# Charge and shape at the end of an acidic helix

Some protein surfaces offer a binder two unlike things at once: a cluster of negative charge, and beside it a small patch of greasy side chains and bare backbone. A good partner must answer both without letting one spoil the other. Acyl carrier protein from Bacillota, the small protein that carries growing acyl chains in fatty acid synthesis, poses this problem. The sequence used may be one domain of it.

Target, acyl carrier protein: MITDVVKGIIAEVIGHGDPNEVSTSMDFEDDLQMDEDDLVEVLEALEAEYDIDLVNLDYSQFKKVKHLISYLKEIL

Starting binder, a nanobody of 116 residues: QVQLVESGGGLVRTGGSLRLSCAASGSTSRIKFRKWYRQAPGLQREWIATINSSGRTYYASSVEGRFTGSRENEETVYLYLNNLEPEDTAVYYCEVRLRGTYVPYWGQGTQVTVSS

Modelled complex:
Amino acid sequence: MITDVVKGIIAEVIGHGDPNEVSTSMDFEDDLQMDEDDLVEVLEALEAEYDIDLVNLDYSQFKKVKHLISYLKEIL
Amino acid sequence: QVQLVESGGGLVRTGGSLRLSCAASGSTSRIKFRKWYRQAPGLQREWIATINSSGRTYYASSVEGRFTGSRENEETVYLYLNNLEPEDTAVYYCEVRLRGTYVPYWGQGTQVTVSS
């Protein structure tokens, strides 16, 4: 469930019409070619979805999609 | 605000080619990406391609290898439709997403009809 929400948000931010093409093993920068503004957009959407605070963290820790998913599973 | 006009649709034979264009006016420097969708009669709207502001493209598997998107400038993107089949018959729409908003802008669509 969390995984599907995260993939859907990433796909929307980068403009890909198929969220299943977002793999949890992908790097935000190297594989998805997201910049910091794109990542912040993903975090803001997740903040709205789950009513949590993400943007104020050291989000440099989230290099891969799975790192973000693992963090969310821990705190939710 | 942006306004969009799709054009370039028409009637072609199987195996034919068309070039669709999506011309935007207004706040075009803020465009994050443009998506192409199509809708055949009685079917749900289908995403087929995205062209972002840097020229990077994504394609649905149903059209990959046959359709090519390109960005001409801030105002205009093209979608090249090659090796067209009757199943590609649809109204083709352009959707624009601006930076800083999730509200999409849509054009009126352009009809593509592929005859056998």

Residues were numbered sequentially along each chain, so the nanobody positions do not follow an antibody numbering scheme. The structures, and every gain, loss or null result described below, were computational estimates, not measurements.

## The site and the starting contacts

The target's E12, V13 and I14 lay in a helix that ran into the loop G15, H16, G17 and D18. Nearby helices supplied the acids D37, D38 and E41, and Q33 sat in a second loop. In the starting model, the binder's CDR1 residue K32 paired with D38 and E41, K35 paired with E12, and F33 covered I14 and G15. From CDR2, T50 met G15, R56 met Q33, and Y58 lay over I14, G15 and H16. Framework residue W47 touched H16 and G17. In CDR3, R97 reached E12 and E41, and Y102 reached E41.

Each round tested one or more mutations on the best design so far, which was replaced only when a variant was predicted to bind better.

## The acidic helix and the glycine loop

The first round tested R97K in CDR3. Benchmarked against the starting design, the R97K variant was predicted to rank equally for binding, and the starting design was retained. R97 had bonded to the backbone of the target's E12 and formed a salt bridge with E41. K97 kept only the salt bridge, so the shared positive charge probably mattered more than the extra hydrogen bond.

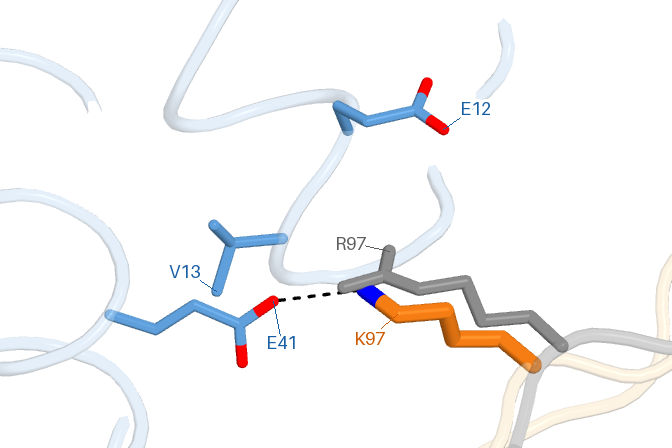
Close-up of R97K near target residues E12, V13 and E41, with the old side chain in gray, the new one in orange and the target's residues in blue. Throughout, dashed lines are the polar contacts of just the one model drawn; the text follows the consensus of the predictions, so the two can differ.

The next mutation was F33I, in CDR1. With F33I in place, predicted binding to the target was weaker than for the best design so far, and the mutation was dropped. F33 had rested against the target's I14 and G15, whereas the model found no reliable placement for I33. Loss of the flat aromatic ring is a plausible reason.

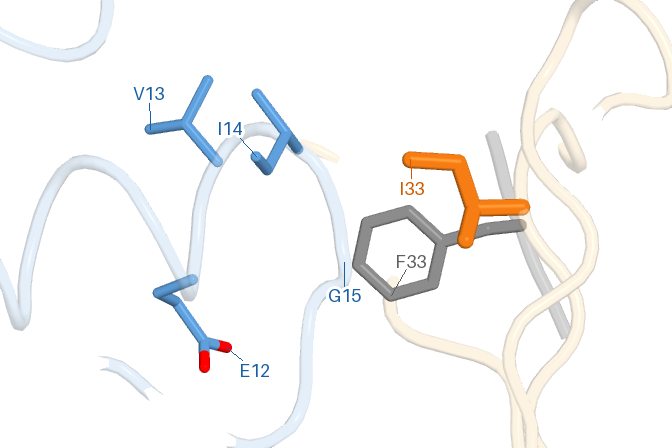
Close-up of F33I, laid onto the earlier design's pose, with target residues E12, V13, I14 and G15.

In CDR2, the mutation T50I was tried. T50I was expected to weaken the complex with the target, and it was not kept. The T50 side chain had bonded to the backbone of the target's G15 while also touching that residue. The position of I50 could not be modelled with confidence; its side chain, being purely hydrocarbon, could not have replaced the hydrogen bond.

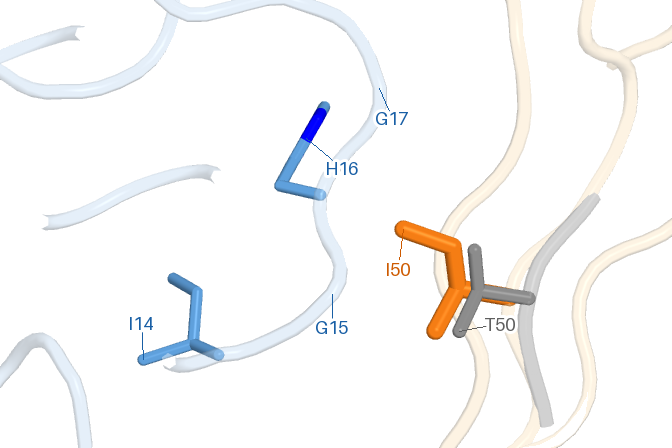
Close-up of T50I, laid onto the earlier design's pose, with target residues I14, G15, H16 and G17.

Both positions then changed together, as F33L and T50S. Introduced into the best design so far, the pair produced a predicted loss in binding, and neither mutation was retained. F33 had covered I14 and G15, and T50 had held G15; the model gave no dependable pose for either replacement. Leucine lacks phenylalanine's ring and serine is smaller than threonine, but the round could not divide the loss between them.

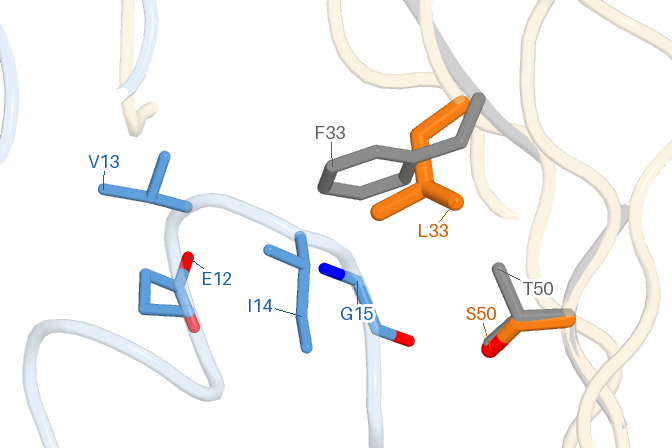
Close-up of F33L and T50S, laid onto the earlier design's pose, with target residues E12, V13, I14 and G15.

## The tip of CDR3 and the tyrosine at 58

G100N altered the tip of CDR3. Introduced into this binder, G100N was predicted to be a neutral change for binding, and the best design so far stood. Neither G100 nor N100 made a lasting contact with the target, which is consistent with the small effect.

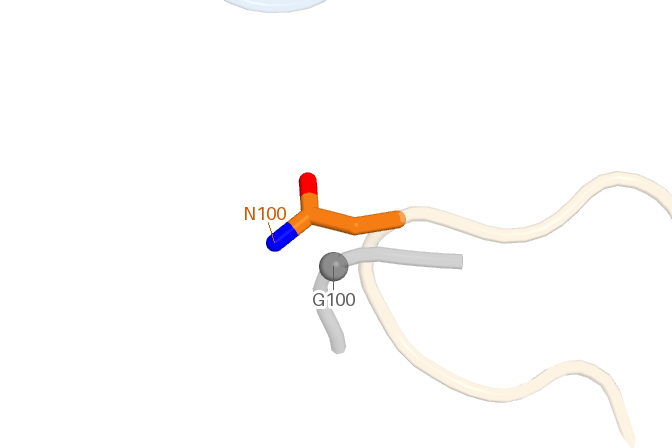
Close-up of G100N, where no target residue is close enough to be drawn.

Y58L replaced a CDR2 tyrosine. A quick pass on Y58L suggested a binding-neutral mutation, and it was not carried forward. Y58 had covered the target's I14, G15 and H16; L58 kept only H16, and the salt bridge between the binder's K35 and the target's E12 also disappeared. These losses do not explain the unchanged prediction.

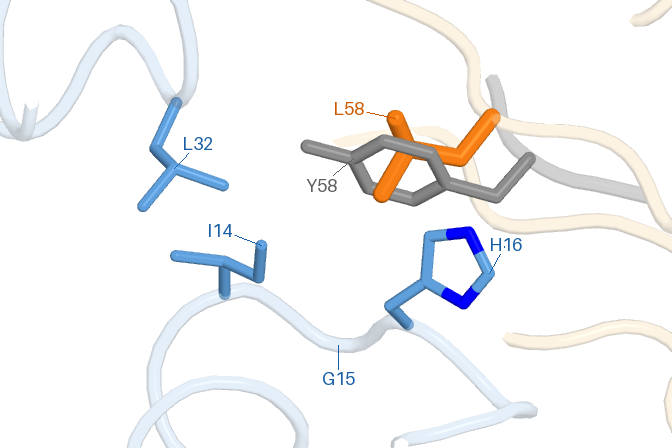
Close-up of Y58L near target residues I14, G15, H16 and L32.

G100N then returned with P104T, also in CDR3. Benchmarked against the best design so far, the double variant was predicted to rank higher for binding, and both mutations were carried forward. Neither position steadily touched the target before or after, and the model even lost the K35 salt bridge with E12 and the Y102 hydrogen bond with E41. The contacts therefore do not explain the gain. Since G100N alone had been neutral in the same binder, P104T was probably needed for it, alone or in combination.

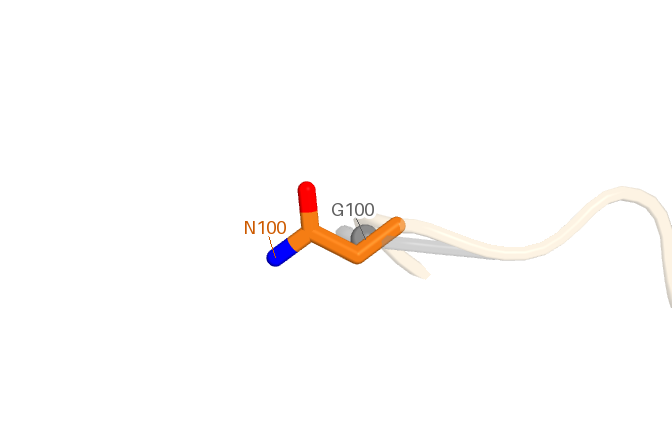
Close-up of G100N in the variant that also carried P104T, with no target residue close enough to be drawn.

The next mutation was Y58H. With Y58H in place, predicted binding to the target was weaker than for the best design so far, and tyrosine was retained. Y58 had lain against the target's I14 and H16, while H58 had no trustworthy position in the model. Histidine's smaller, more polar ring may have suited the greasy I14 less well.

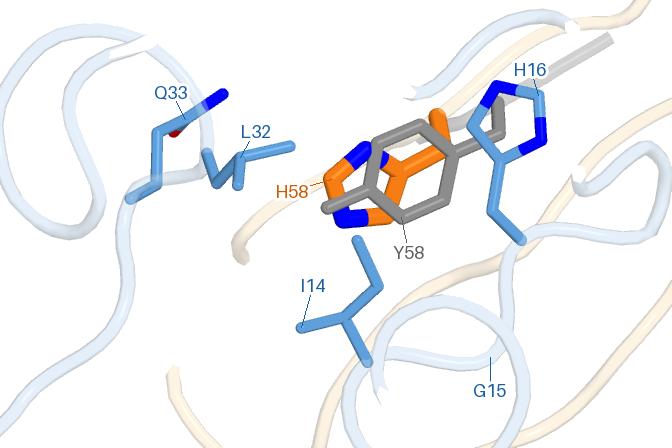
Close-up of Y58H near target residues I14, G15, H16, L32 and Q33.

## CDR1 and CDR3 beside E12, V13 and E41

Three mutations came together: F33W in CDR1, with R97K and T101S in CDR3. The set was expected to strengthen the complex with the target, and it became the best design so far. W33 kept contact with the target's G15 and gained a side-chain hydrogen bond to the backbone of E12, though F33's contact with I14 was lost. K97 held its salt bridge with E41 but gave up R97's bonds to E12, and S101 only grazed E41. Elsewhere, K35 regained its salt bridge with E12, while K32 lost its links to V13 and E41. Tryptophan's large ring, with a polar group, may have helped, but the gain belongs to the set.

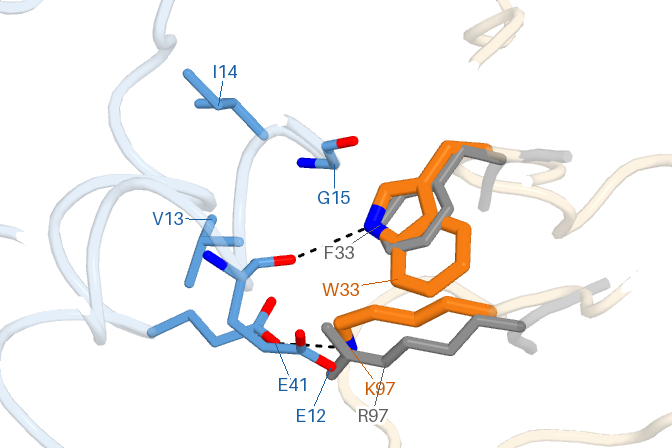
Close-up of F33W and R97K near target residues E12, V13, I14, G15 and E41.

Y102M followed in CDR3. Introduced into the best design so far, Y102M produced a predicted gain in binding to the target, and it was kept. Y102 had made only a glancing contact with the target's E44; M102 instead lay against E12, and the backbone of N100 gained a hydrogen bond to E41. K32 lost its contact with V13. A flexible, unbranched side chain probably fitted this spot better than a bulky ring.

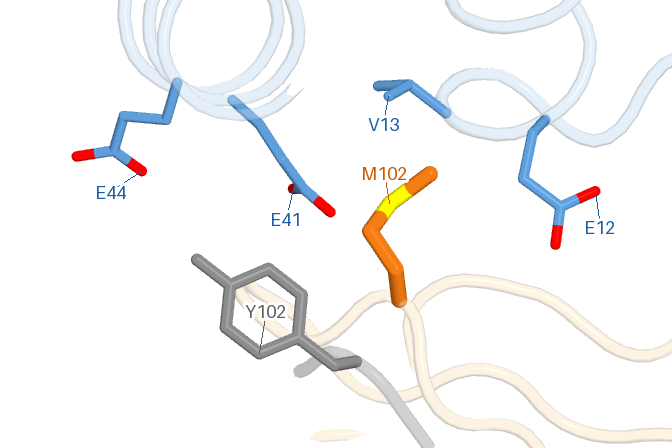
Close-up of Y102M near target residues E12, V13, E41 and E44.

K32M in CDR1 was paired with M102H in CDR3. Introduced into this binder, the pair was predicted to be a severe setback for binding, and it was rejected. K32 had formed a salt bridge with the target's D38; M32 touched V13 and E41 instead. M102 had rested on E12, but H102 found no steady partner. New salt bridges from the binder's R99 to D38 and E41 evidently did not compensate. Losing lysine's charge beside D38 is a likely contributor, though the two mutations were not separated.

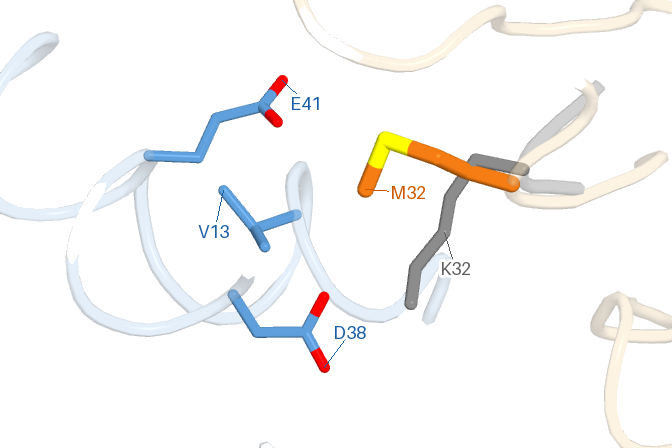
Close-up of K32M near target residues V13, D38 and E41.

In CDR3, K97P was tested alone. A quick pass on K97P suggested that it would hurt binding badly, and lysine stayed. K97 had formed a salt bridge with the target's E41, while P97 could not be placed reliably. Proline carries no charge to offer that acid, which probably accounts for at least part of the loss.

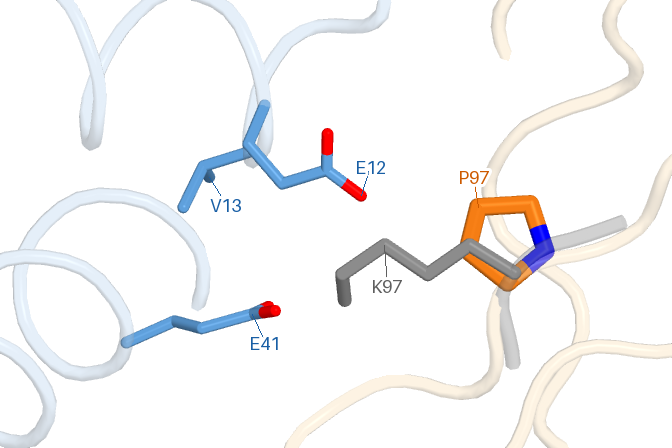
Close-up of K97P near target residues E12, V13 and E41.

## CDR2 and CDR1 across the helix end

N52Q lengthened a CDR2 side chain. Benchmarked against the best design so far, the N52Q variant was predicted to rank higher for binding, and it was carried forward. N52 had made no steady contact, whereas the Q52 side chain bonded to the backbone of the target's I14. The additional reach of glutamine is a plausible reason. R56 also gained a bond to the backbone of L32, the S101 backbone bonded to E41, and M102 added contact with V13.

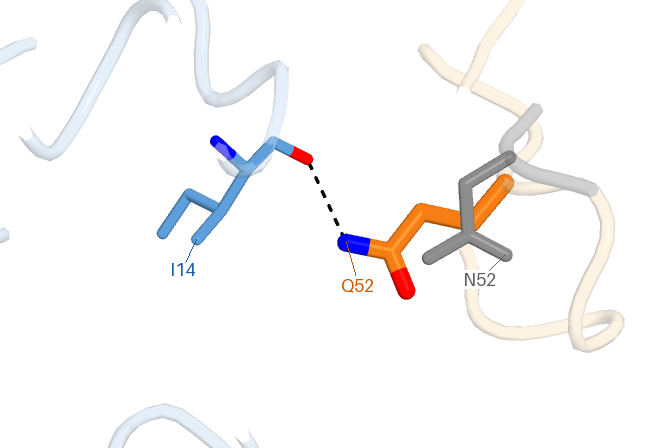
Close-up of N52Q near target residue I14.

W33F and M102Y together restored the starting residues at two positions. With both in place, predicted binding to the target was far weaker than for the best design so far, and both were discarded. W33 had bonded to the backbone of the target's E12 and V13 and covered I14 and G15; F33 kept only the covering contact. M102 had touched E12, V13 and E41, while Y102 had no steady contact. The K35 salt bridge with E12 and the N100 backbone bond to E41 also vanished. K32 did gain bonds to V13 and E41, and a close approach of like charges, the binder's E95 and the target's E12, was relieved. Loss of tryptophan's polar group may have contributed, but the two effects could not be separated.

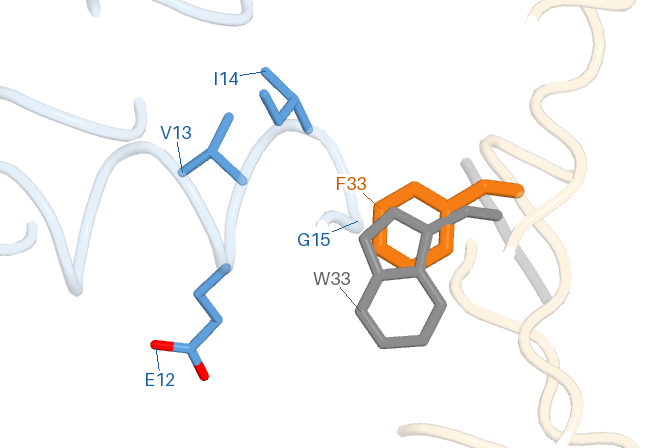
Close-up of W33F near target residues E12, V13, I14 and G15.

K32Y tested CDR1 position 32 alone. K32Y was expected to weaken the complex with the target greatly, and lysine was retained. K32 had formed a salt bridge with the target's D38; Y32 managed a hydrogen bond to D38 and contact with V13, but the S101 backbone bond to E41 was lost. A neutral ring apparently could not replace a positive charge here.

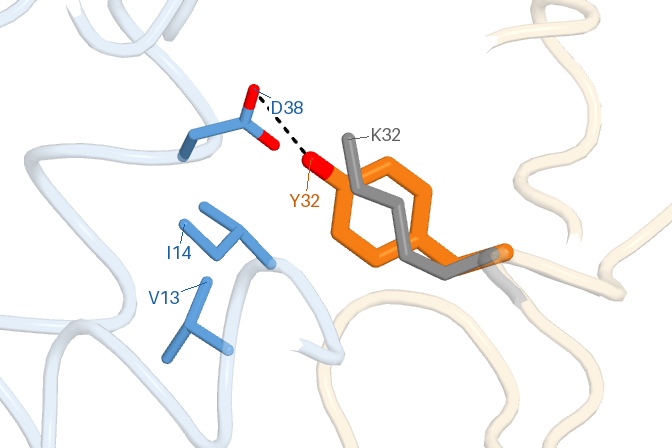
Close-up of K32Y near target residues V13, I14 and D38.

Y58V returned to CDR2. Introduced into the best design so far, Y58V produced a large predicted loss in binding, and it was not kept. Y58 had spanned the target's I14, G15 and H16, whereas V58 reached only H16. R56 lost its bond to the backbone of L32, and S101 its backbone bond to E41. Valine was probably too small to cover the patch.

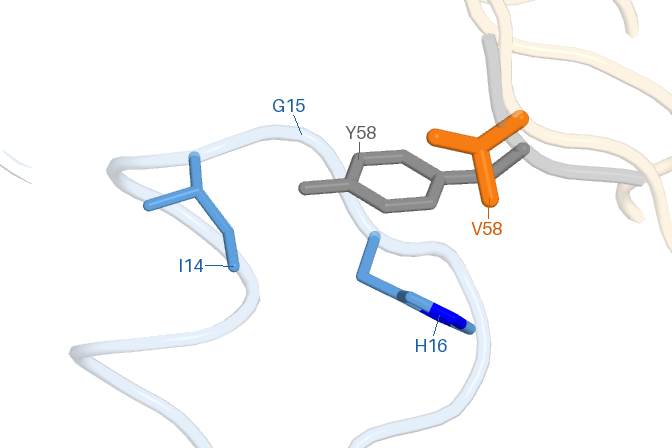
Close-up of Y58V near target residues I14, G15 and H16.

## The Q33 edge and the CDR3 backbone

R56N shortened a CDR2 side chain. Introduced into this binder, R56N was predicted to be a neutral change for binding, and arginine remained. R56 had bonded to the backbone of the target's L32 and lain against Q33; N56 bonded to Q33 instead. One polar contact seems to have substituted for another.

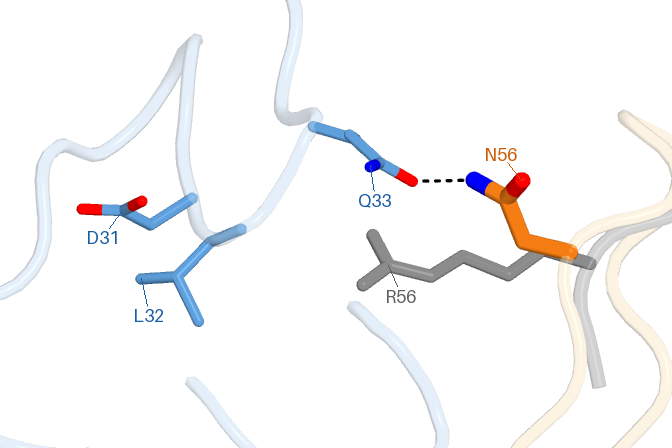
Close-up of R56N near target residues D31, L32 and Q33.

Y58V was then combined with N100P and S101R in CDR3. A quick pass on the trio suggested that it would hurt binding badly, and none was retained. Y58 had covered I14, G15 and H16, and the backbones of N100 and S101 had each bonded to the target's E41. None of the three replacements had a dependable pose. The small valine probably contributed, as Y58V alone had been predicted to cause a large loss; the shares of the other two remain unknown.

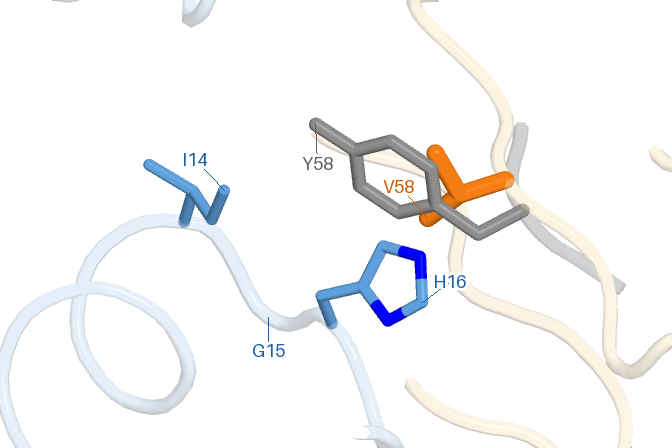
Close-up of Y58V in the variant that also carried N100P and S101R, with target residues I14, G15 and H16.

T50S in CDR2 was joined by N100I in CDR3. Benchmarked against the best design so far, the pair was predicted to rank lower for binding, and both were dropped. S50 kept the side-chain bond to the backbone of the target's G15 but lost T50's packing contact, and I100 kept its backbone bond to E41. The S101 backbone bond to E41 and M102's contact with V13 disappeared. Serine's missing methyl group may have mattered, but N100I could also have contributed.

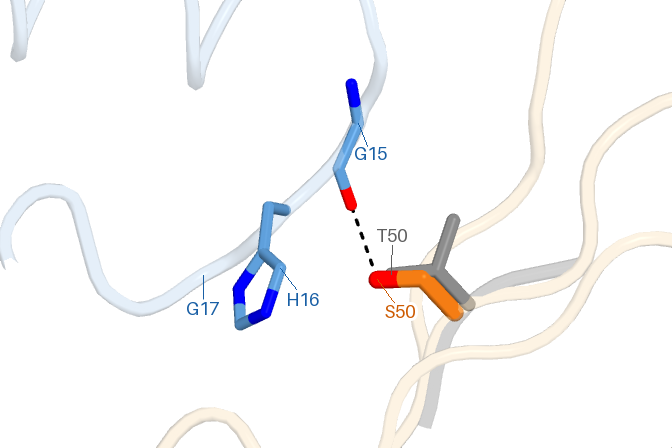
Close-up of T50S near target residues G15, H16 and G17.

The best design overall was therefore the one reached with N52Q. It carried F33W, N52Q, R97K, G100N, T101S, Y102M and P104T, and was predicted to bind far better than the starting nanobody, through an interface modelled with confidence.

Final binder: QVQLVESGGGLVRTGGSLRLSCAASGSTSRIKWRKWYRQAPGLQREWIATIQSSGRTYYASSVEGRFTGSRENEETVYLYLNNLEPEDTAVYYCEVKLRNSMVTYWGQGTQVTVSS

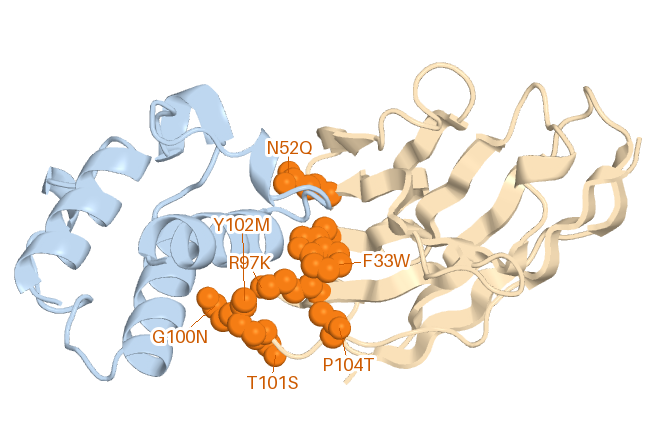
The whole final complex, with the target in pale blue, the binder in pale orange and the side chains that differ from the start shown as orange spheres.

## What this site asks of a binder

The predictions favored positive charge opposite the target's acids. At position 32, lysine facing D38 was preferred to tyrosine, and methionine also fared badly, though alongside another mutation. At position 97, lysine and arginine were interchangeable when tested alone, while proline was strongly disfavored. K35 facing E12 fits the same picture but was never mutated.

Over I14, G15 and H16, the predictions favored broad side chains. At position 33, isoleucine was worse than phenylalanine, and tryptophan appeared only in the better designs, although its own share was never isolated. At position 58, tyrosine was the safest choice: valine and histidine were predicted to be worse, while leucine was neutral in the starting design. Threonine at 50 combined a hydrogen bond with contact at G15; isoleucine was disfavored, and serine appeared only in weaker pairs.

Glutamine at 52 was favored for its reach to the I14 backbone, and methionine at 102 over tyrosine. Position 56 tolerated either arginine or asparagine. The CDR3 tip was less clear: G100N was neutral alone, P104T helped only as part of a pair, and T101S was never tested by itself. For this target, the predictions thus advise keeping the lysines, covering the glycine loop with large side chains, and avoiding small or uncharged replacements where those contacts are made.